Substitutions in a nanobody against a pentapeptide repeat protein

The target, a pentapeptide repeat-containing protein from Nostoc sphaeroides: MRPHTAFRLCLYSSQKLQGANLVGALLFEVDLSEADLTGVDLTEAHLEKASLQGATLKGASFDSAELLQTNLSGADLTRADLSFTRLKEAIIFDTKFQDACYNRLTKFSQGFDPVSAGMRWIDID

The starting binder, a nanobody (VHH): QVQLVESGGGLVQPGGSLRLSCAASGSIGKVKSMGWYRQAPGKQRELVAHIHGLGRTYYADSVKGRFTISRDNAKNTVYLQMNSLKPEDTAVYYCNEQSKKRLGGGYGGFEFYNSWGQGTQVTVSS

Co-folded model of the target and the binder:
């Protein structure tokens, strides 16, 4: 008699997930290095300590996502939405932010300058 | 075009409470967030509280624990319950609604649209 087996979603490096709906997904410490996440919806996702190293994230939504200590090195966030996003202590070496959106509630790693990175301010002045 | 109608402002003594209401009508794309901003004389407009379209809330540090933002989806109305009011809370309070639209099938980025109410005065006098 086989024991009951729980099924789980497997996420892995280099995975193709273009346009996936990952709203509110719990992705703590997952390895999505080199994944194609173009246009993905990660609104309110939890990515603490996950690896997105070298991932393609063009036009992705990180609206209100938690990226504490997430590895974004070499990732392409061109035109992504980073408003309300918490990137505290994220690793952002060689990360592309051109035309990515941010607001006053976006929390960046210490020393990061979104203006120098080519990001668009979308908050109300 | 989104229209925002604020109500609930007024004069109150320190330690008092007020409840602001903001009713939204119309639509431009998907509602991303609604919130309250305030502007005191001689100061820049500042964020007070936001409620995200999915229900998550955010508060300025100066109001945490005293103010509560909430939403009635059936009425398209956002509320700001303001307790333990202080003279430094005196300002014109503005409701904001932000909507966003994906461009180019989701890969061309986003456009954002902001609508503002006309403001309601809150005065906390000693």
């Amino acid at each position: 008699m086989r024991p009951h087996t729980a099924f789980r979603l497997c996420l892995y490096s280099s995975q193709k997930l273009q346009g996936a709906n990952l709203v509110g997904a719990l992705l703590f410490e997952v390895d999505l290095s080199e994944a194609d996440l173009t246009g993905v919806d990660l609104t309110e996702a939890h990515l603490e300590k996950a690896s997105l190293q070298g991932a393609t994230l063009k036009g992705a939504s990180f609206d209100s996502a938690e990226l504490l200590q997430t590895n974004l090195s070499g990732a392409d966030l061109t035109r992504a939405d980073l408003s309300f996003t918490r990137l505290k202590e994220a690793i952002i070496f060689d990360t592309k932010f051109q035309d990515a959106c941010y607001n006053r509630l976006t929390k960046f790693s210490q020393g990061f300058d979104p203006v120098s990175a080519g990001m668009r301010w979308i908050d109300i002045d | 075009q989104v229209q925002l109608v604020e109500s609930g402002g007024g004069l109150v003594q320190p330690g008092g409470s007020l409840r602001l209401s903001c009713a939204a009508s119309g639509s431009i794309g998907k509602v991303k967030s609604m919130g309250w901003y305030r502007q005191a004389p001689g100061k820049q407009r500042e964020l007070v509280a936001h409620i995200h379209g999915l229900g998550r809330t955010y508060y300025a540090d100066s109001v945490k624990g005293r103010f509560t933002i909430s939403r009635d989806n059936a009425k398209n109305t956002v509320y700001l319950q303001m307790n333990s009011l202080k003279p430094e809370d005196t300002a014109v309070y503005y409701c904001n609604e932000q909507s966003k639209k994906r461009l180019g099938g989701g890969y061309g980025g986003f456009e954002f649209y902001n609508s503002w109410g006309q403001g309601t005065q809150v005065t906390v006098s000693s």

The site lies on the target's loops. It includes acidic D63 and D81, exposed backbone around G39 and G59, and hydrophobic F84, L105, I122 and I124. The binder reaches it with all three complementarity-determining regions (CDRs) and part of its framework. Numbering is sequential along each chain and follows no antibody scheme.

All structures and binding effects here are computed and would need confirming by experiment. Each variant is built on and compared with the baseline, the best design so far.

As far as binding the target goes, Y107->F is predicted to be neutral. In CDR3, the tyrosine rests against target T38, and its backbone hydrogen-bonds to target R79. Phenylalanine loses that bond but lies against target T38 and G39, so the hydroxyl appears dispensable. The starting design remains the baseline.

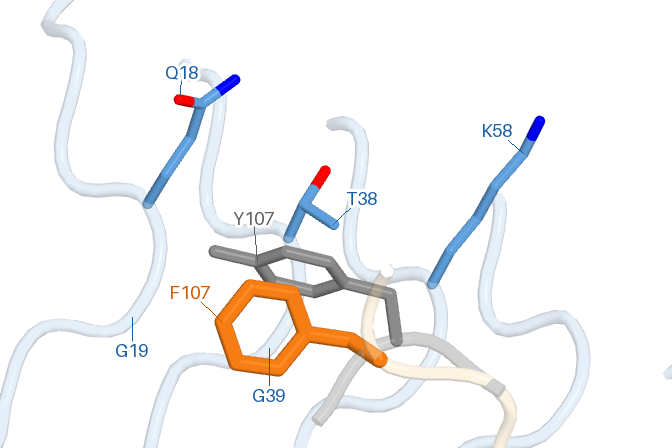
Y107->F, with the old side chain in gray, the new one in orange, and target residues including T38 and G39 in blue. Each close-up shows one of several predicted models, with close polar atoms joined by dashes; the text goes by what most predictions agree on, which may be fewer bonds.

Bearing Y58->V/K100->R, the binder is expected to bind with about unchanged strength. Valine at CDR2 position 58 still meets target L105. Arginine at CDR3 position 100 keeps lysine's hydrogen bond to target S61 and salt bridge to target D81, but loses the bridge to target D63. A long, positive side chain may preserve enough of the original chemistry. Neither substitution is kept.

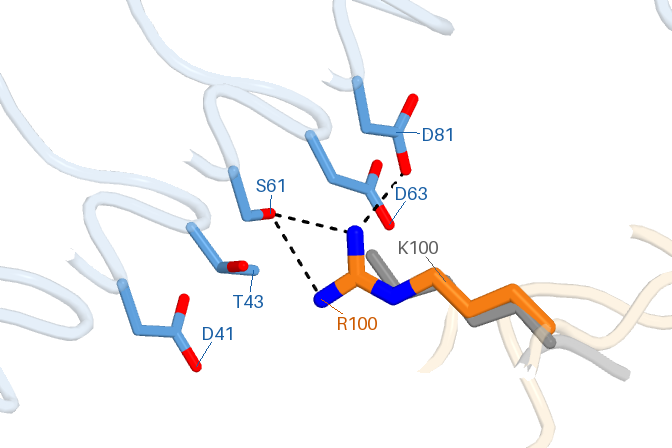
K100->R near target S61, D63 and D81.

The F110->G variant's predicted affinity decreases sharply. In CDR3, F110 lies across target A60, S61 and D81, with its backbone hydrogen-bonded to target R120. With glycine, the binder cannot be placed reliably, so there are no new contacts to inspect. Removing the ring probably leaves a gap and loosens the loop. The baseline keeps F110.

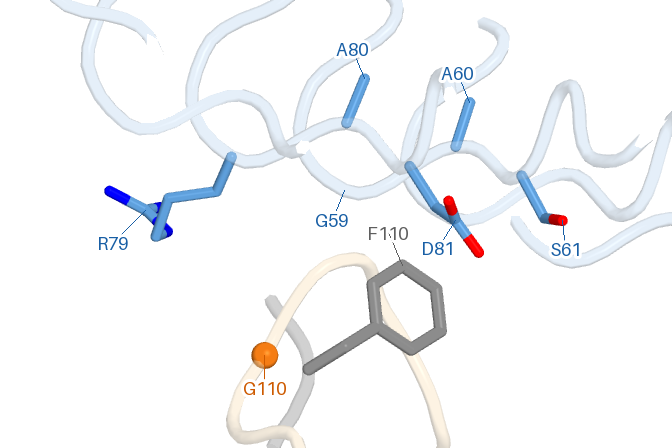
F110->G with target A60, S61, A80 and D81.

The way I read the prediction, G106->K/F112->R, both in CDR3, is a loss for binding. Position 106 only grazes the target before and after. F112 sits against target D81, C101 and I122, of which arginine retains only I122. New CDR2 contacts with target E44, H46 and R86 do not compensate. The missing ring is a plausible cause, though the pair cannot separate the two effects, and both are dropped.

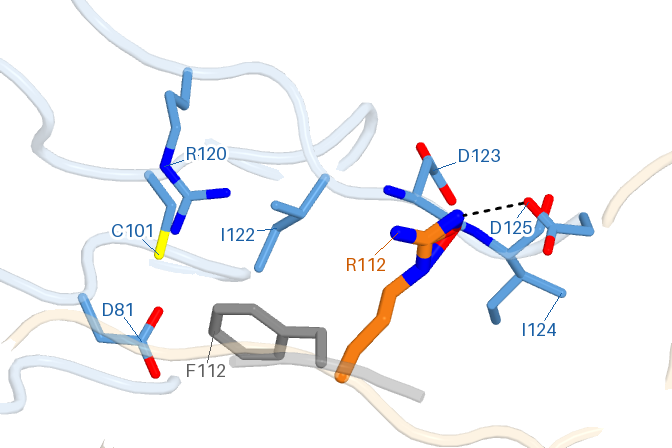
F112->R near target D81, C101 and I122.

With R56->Q included, the binder is expected to track the baseline closely. This CDR2 arginine hydrogen-bonds to the backbone of target S64 but lies near the positive target R86. Glutamine only brushes the area, giving up both the bond and the repulsion, which may cancel. The baseline stands.

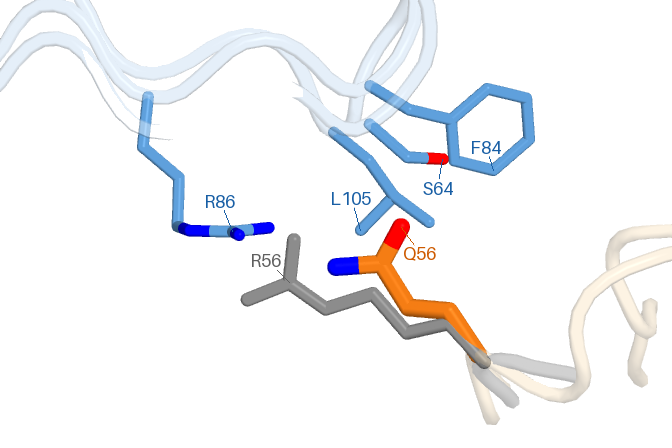
R56->Q near target S64, F84 and R86, with the old binder laid onto the new pose.

As far as binding goes, L54->H/K100->H is computed to be detrimental. In CDR2, H54 keeps leucine's contact with target E44 and adds target T43. H100 holds none of lysine's links to target S61, D63 and D81, and binder F110 slips off target A60 and S61. Histidine is shorter than lysine and mostly uncharged, so it probably suits the acidic patch poorly, although position 54 may contribute. The pair is discarded.

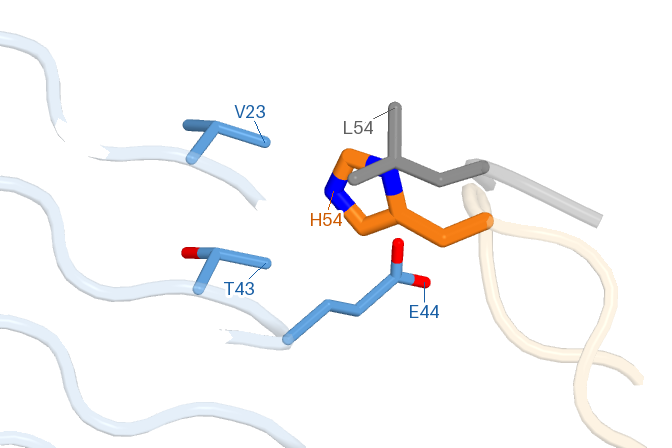
L54->H beside target V23, T43 and E44.

Bearing K100->R/F112->N, the binder is predicted to bind far less strongly. No trustworthy complex emerges, so the fate of the salt bridges at binder position 100 and the packing at 112 is unknown. R100 is tolerated alongside V58, which casts suspicion on N112 or on the combination. Neither is carried forward.

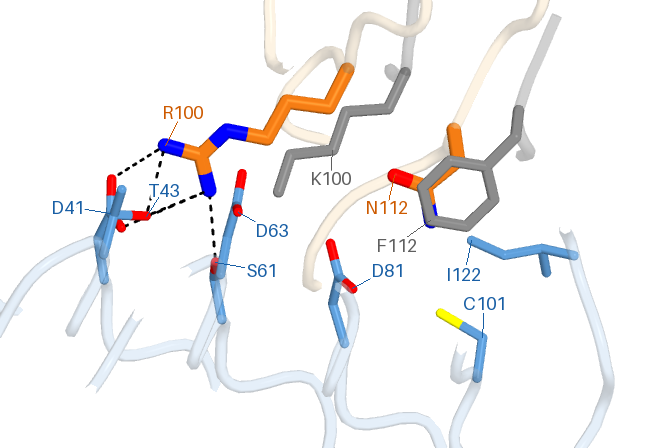
K100->R/F112->N with target S61, D63, D81, C101 and I122.

The F112->N variant's modelled affinity decreases. Small, polar asparagine only skims target D81, C101 and I122, where the ring fits closely. Binder K100 shifts its salt bridge from target D81 to D41, and binder R102 and Y107 lose contacts too, suggesting that F112 helps seat the whole loop. The drop is smaller than with K100->R added, so a substitution tolerated in one setting may cost something in another. F112 stays.

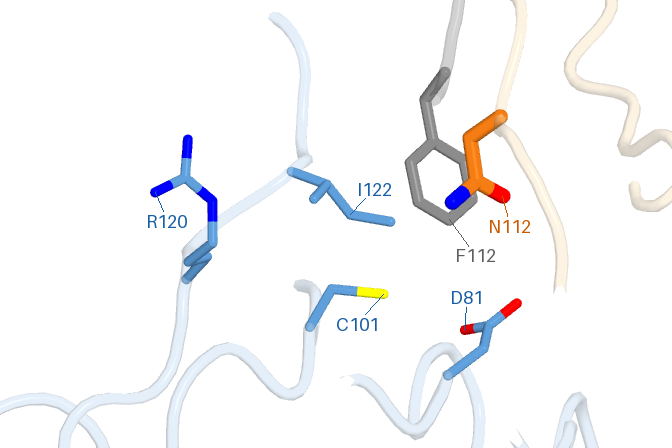
F112->N near target D81, C101, R120 and I122.

As I see it, Y58->S is a non-event for predicted binding. Serine gives up tyrosine's contact with target L105 and just reaches target D125. Binder H52 loses its hydrogen bond to target D63, and binder N114 and W116 leave target I124. These contacts seem to carry little weight, and the baseline is unchanged.

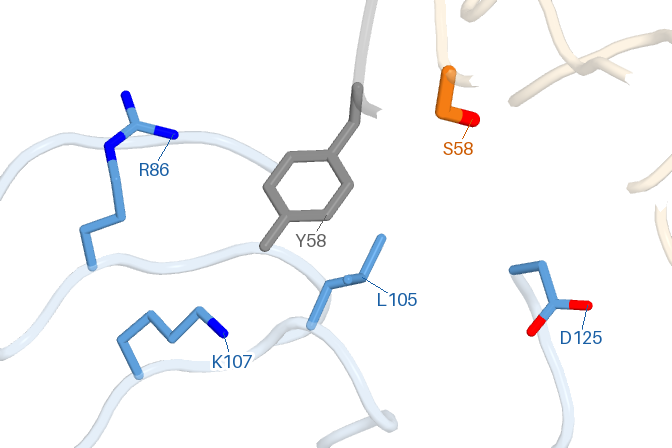
Y58->S with target R86, L105 and D125.

As long as H50->L/Y107->H is included, the binder is predicted to outbind the baseline. Leucine at CDR2 position 50 meets target F84, as histidine does. H107 preserves tyrosine's contact with target T38 and its backbone bond to target R79. A nonpolar leucine may suit the target's phenyl ring better, but the unchanged contacts do not explain the gain, and neither substitution can take sole credit. Both enter the new baseline.

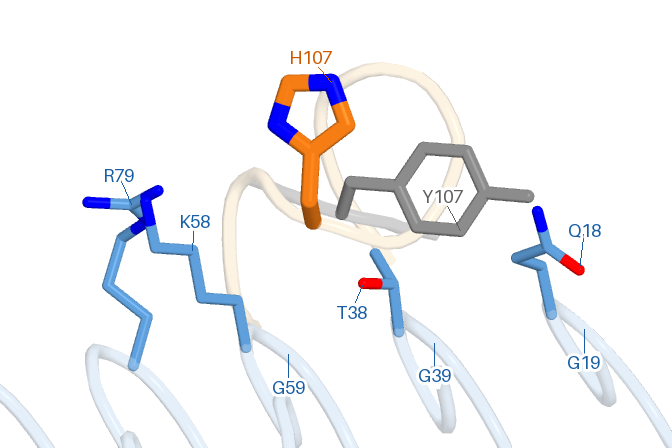
Y107->H near target T38, G39 and R79.

As far as binding the target goes, R102->D/N114->I is predicted to be detrimental. In CDR3, R102 hydrogen-bonds to the backbone of target G39 and G59. Aspartate is short, cannot donate such bonds, and makes no lasting contact. Further along CDR3, I114 meets target I124 as asparagine does. The lost arginine is the likelier cause, and a new bond from the backbone of binder G106 to target R79 does not rescue the pair, which is dropped.

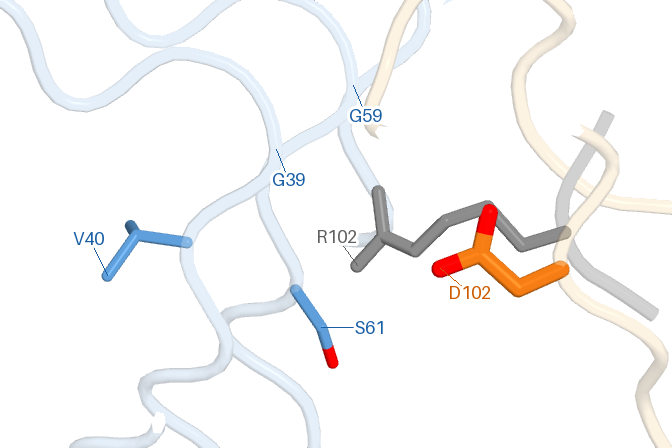
R102->D beside target G39, V40 and G59.

Bearing H52->A, the binder has about the same computed binding strength. This CDR2 histidine hydrogen-bonds to target D63 and S64 and touches target F84, while alanine holds on to nothing. New bonds from binder R56 and G106 to the backbone of target F84 and G39, respectively, may offset the loss. The baseline retains H52.

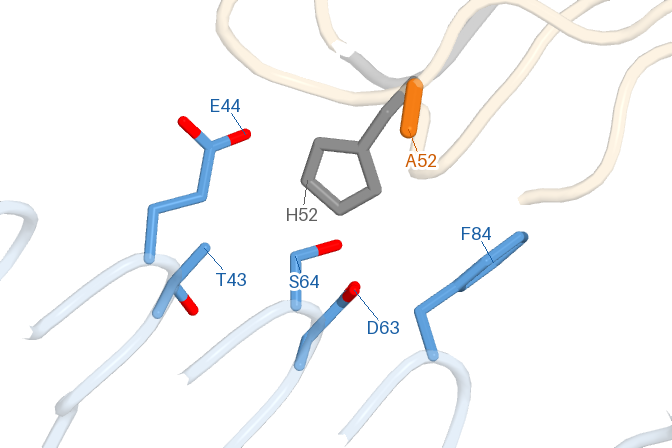
H52->A near target D63, S64 and F84.

The F110->I variant's predicted affinity decreases. Isoleucine keeps the contact with target D81 and the backbone bond to target R120, but no longer covers target A60 and S61. Binder K32, in CDR1, also loses its links to target D63, D81 and S83. Together with the glycine result, this suggests that a branched hydrophobic side chain only partly replaces a broad, flat ring. F110 stays.

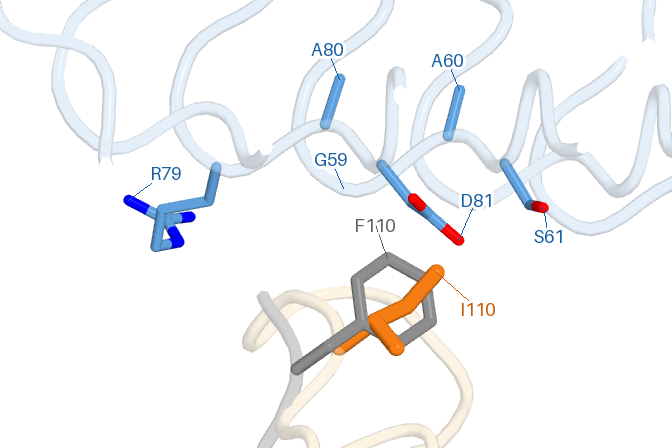
F110->I among target A60, S61 and D81.

The way I see it, G109->H is a loss for modelled binding. This CDR3 glycine lies lightly against target G59 and R79, and histidine brushes only the latter. Binder R102 loses its packing against target G39, and binder F110 against target A60. Glycine may allow a loop shape that positions those residues, and the baseline keeps it.

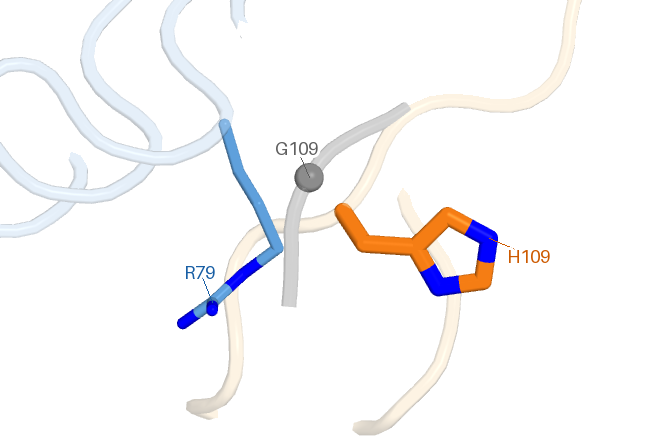
G109->H beside target R79.

With G55->N included, the binder is expected to outbind the baseline. Neither residue at this CDR2 position touches the target consistently. Elsewhere, binder R56 settles against target S64 and binder F110 against target A80, while binder K32 loses its links to target D63, D81 and S83. An indirect effect on loop shape is possible, but the contacts leave the cause unclear. N55 joins the baseline.

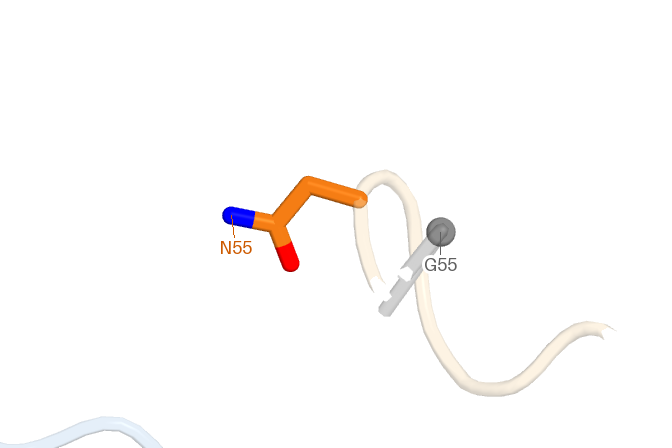
G55->N, with the old binder laid onto the new pose and no target residue close enough to draw.

As far as binding goes, V31->I/F112->I is computed to be detrimental. In CDR1, isoleucine loses valine's faint touch on target D63. I112 keeps the ring's contact with target I122 but loses target C101, and binder K100 moves its hydrogen bond from target S61 to S83. This fits the other replacements of F112, although V31->I may share the cost. Neither is kept.

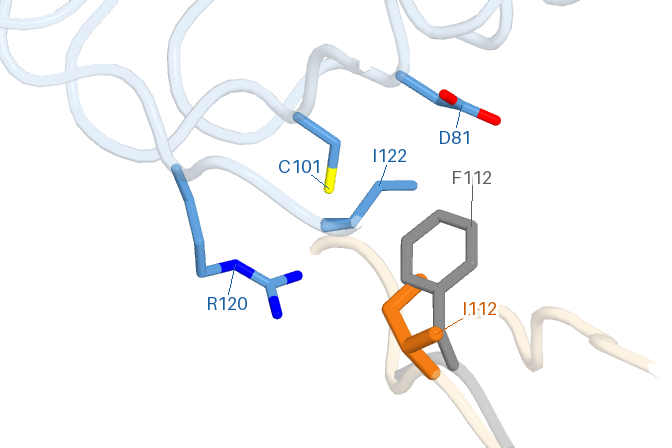
F112->I near target C101 and I122.

Bearing G53->S, the binder is predicted to bind less strongly. This CDR2 glycine just reaches target E44, whereas serine has no stable contact. Binder F110 loses target A80, and binder K32 regains its links to target D63, D81 and S83, so added salt bridges need not mean improvement. The loop may need glycine's flexibility, though the contacts do not establish this. The baseline stands.

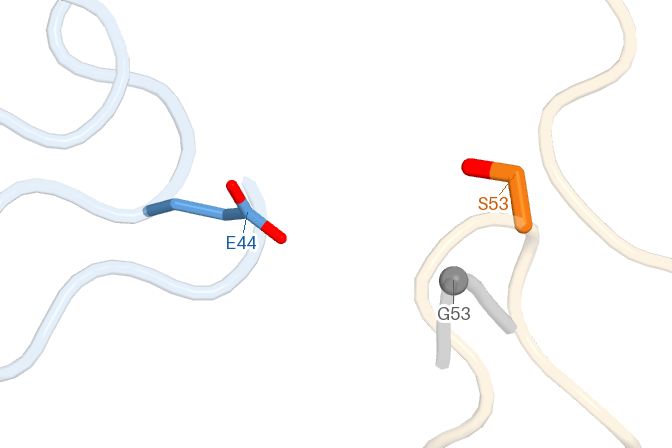
G53->S beside target E44.

The best design overall carries H50->L/G55->N/Y107->H. It is predicted to bind far better than the start, with moderate confidence in its modelled interface.

Its sequence: QVQLVESGGGLVQPGGSLRLSCAASGSIGKVKSMGWYRQAPGKQRELVALIHGLNRTYYADSVKGRFTISRDNAKNTVYLQMNSLKPEDTAVYYCNEQSKKRLGGGHGGFEFYNSWGQGTQVTVSS

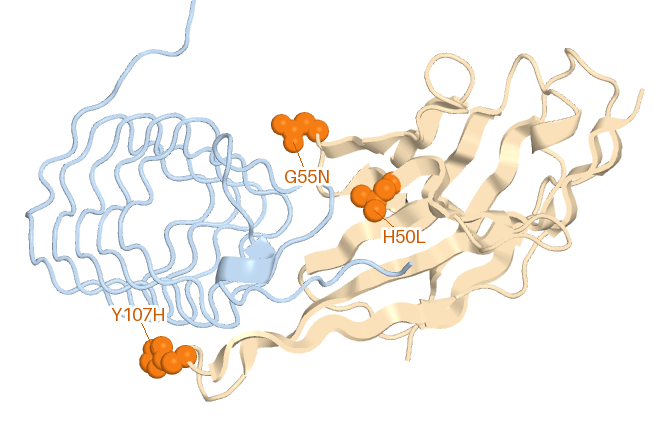
The final complex, with the target in pale blue, the binder in pale orange, and the side chains that differ from the start as orange spheres.

Against this target, the predictions favor a binder anchored by CDR3. They favor phenylalanine at binder position 110, over target A60, S61, A80 and D81, and at 112, against target C101 and I122. They also favor long, positive side chains at binder position 100, facing target D63 and D81, and at 102, bonding to the backbone of target G39 and G59, although that evidence comes from paired substitutions. Around this core, the binder benefits from L50 with H107, and from N55.

Binder positions 52, 56 and 58 tolerate the replacements tried, and the salt bridges of binder K32 appear optional. The predictions argue against removing the binder's rings at 110 and 112, putting short neutral or acidic residues at 100 and 102, and adding side chains at G53 and G109, even though those glycines hardly meet the target.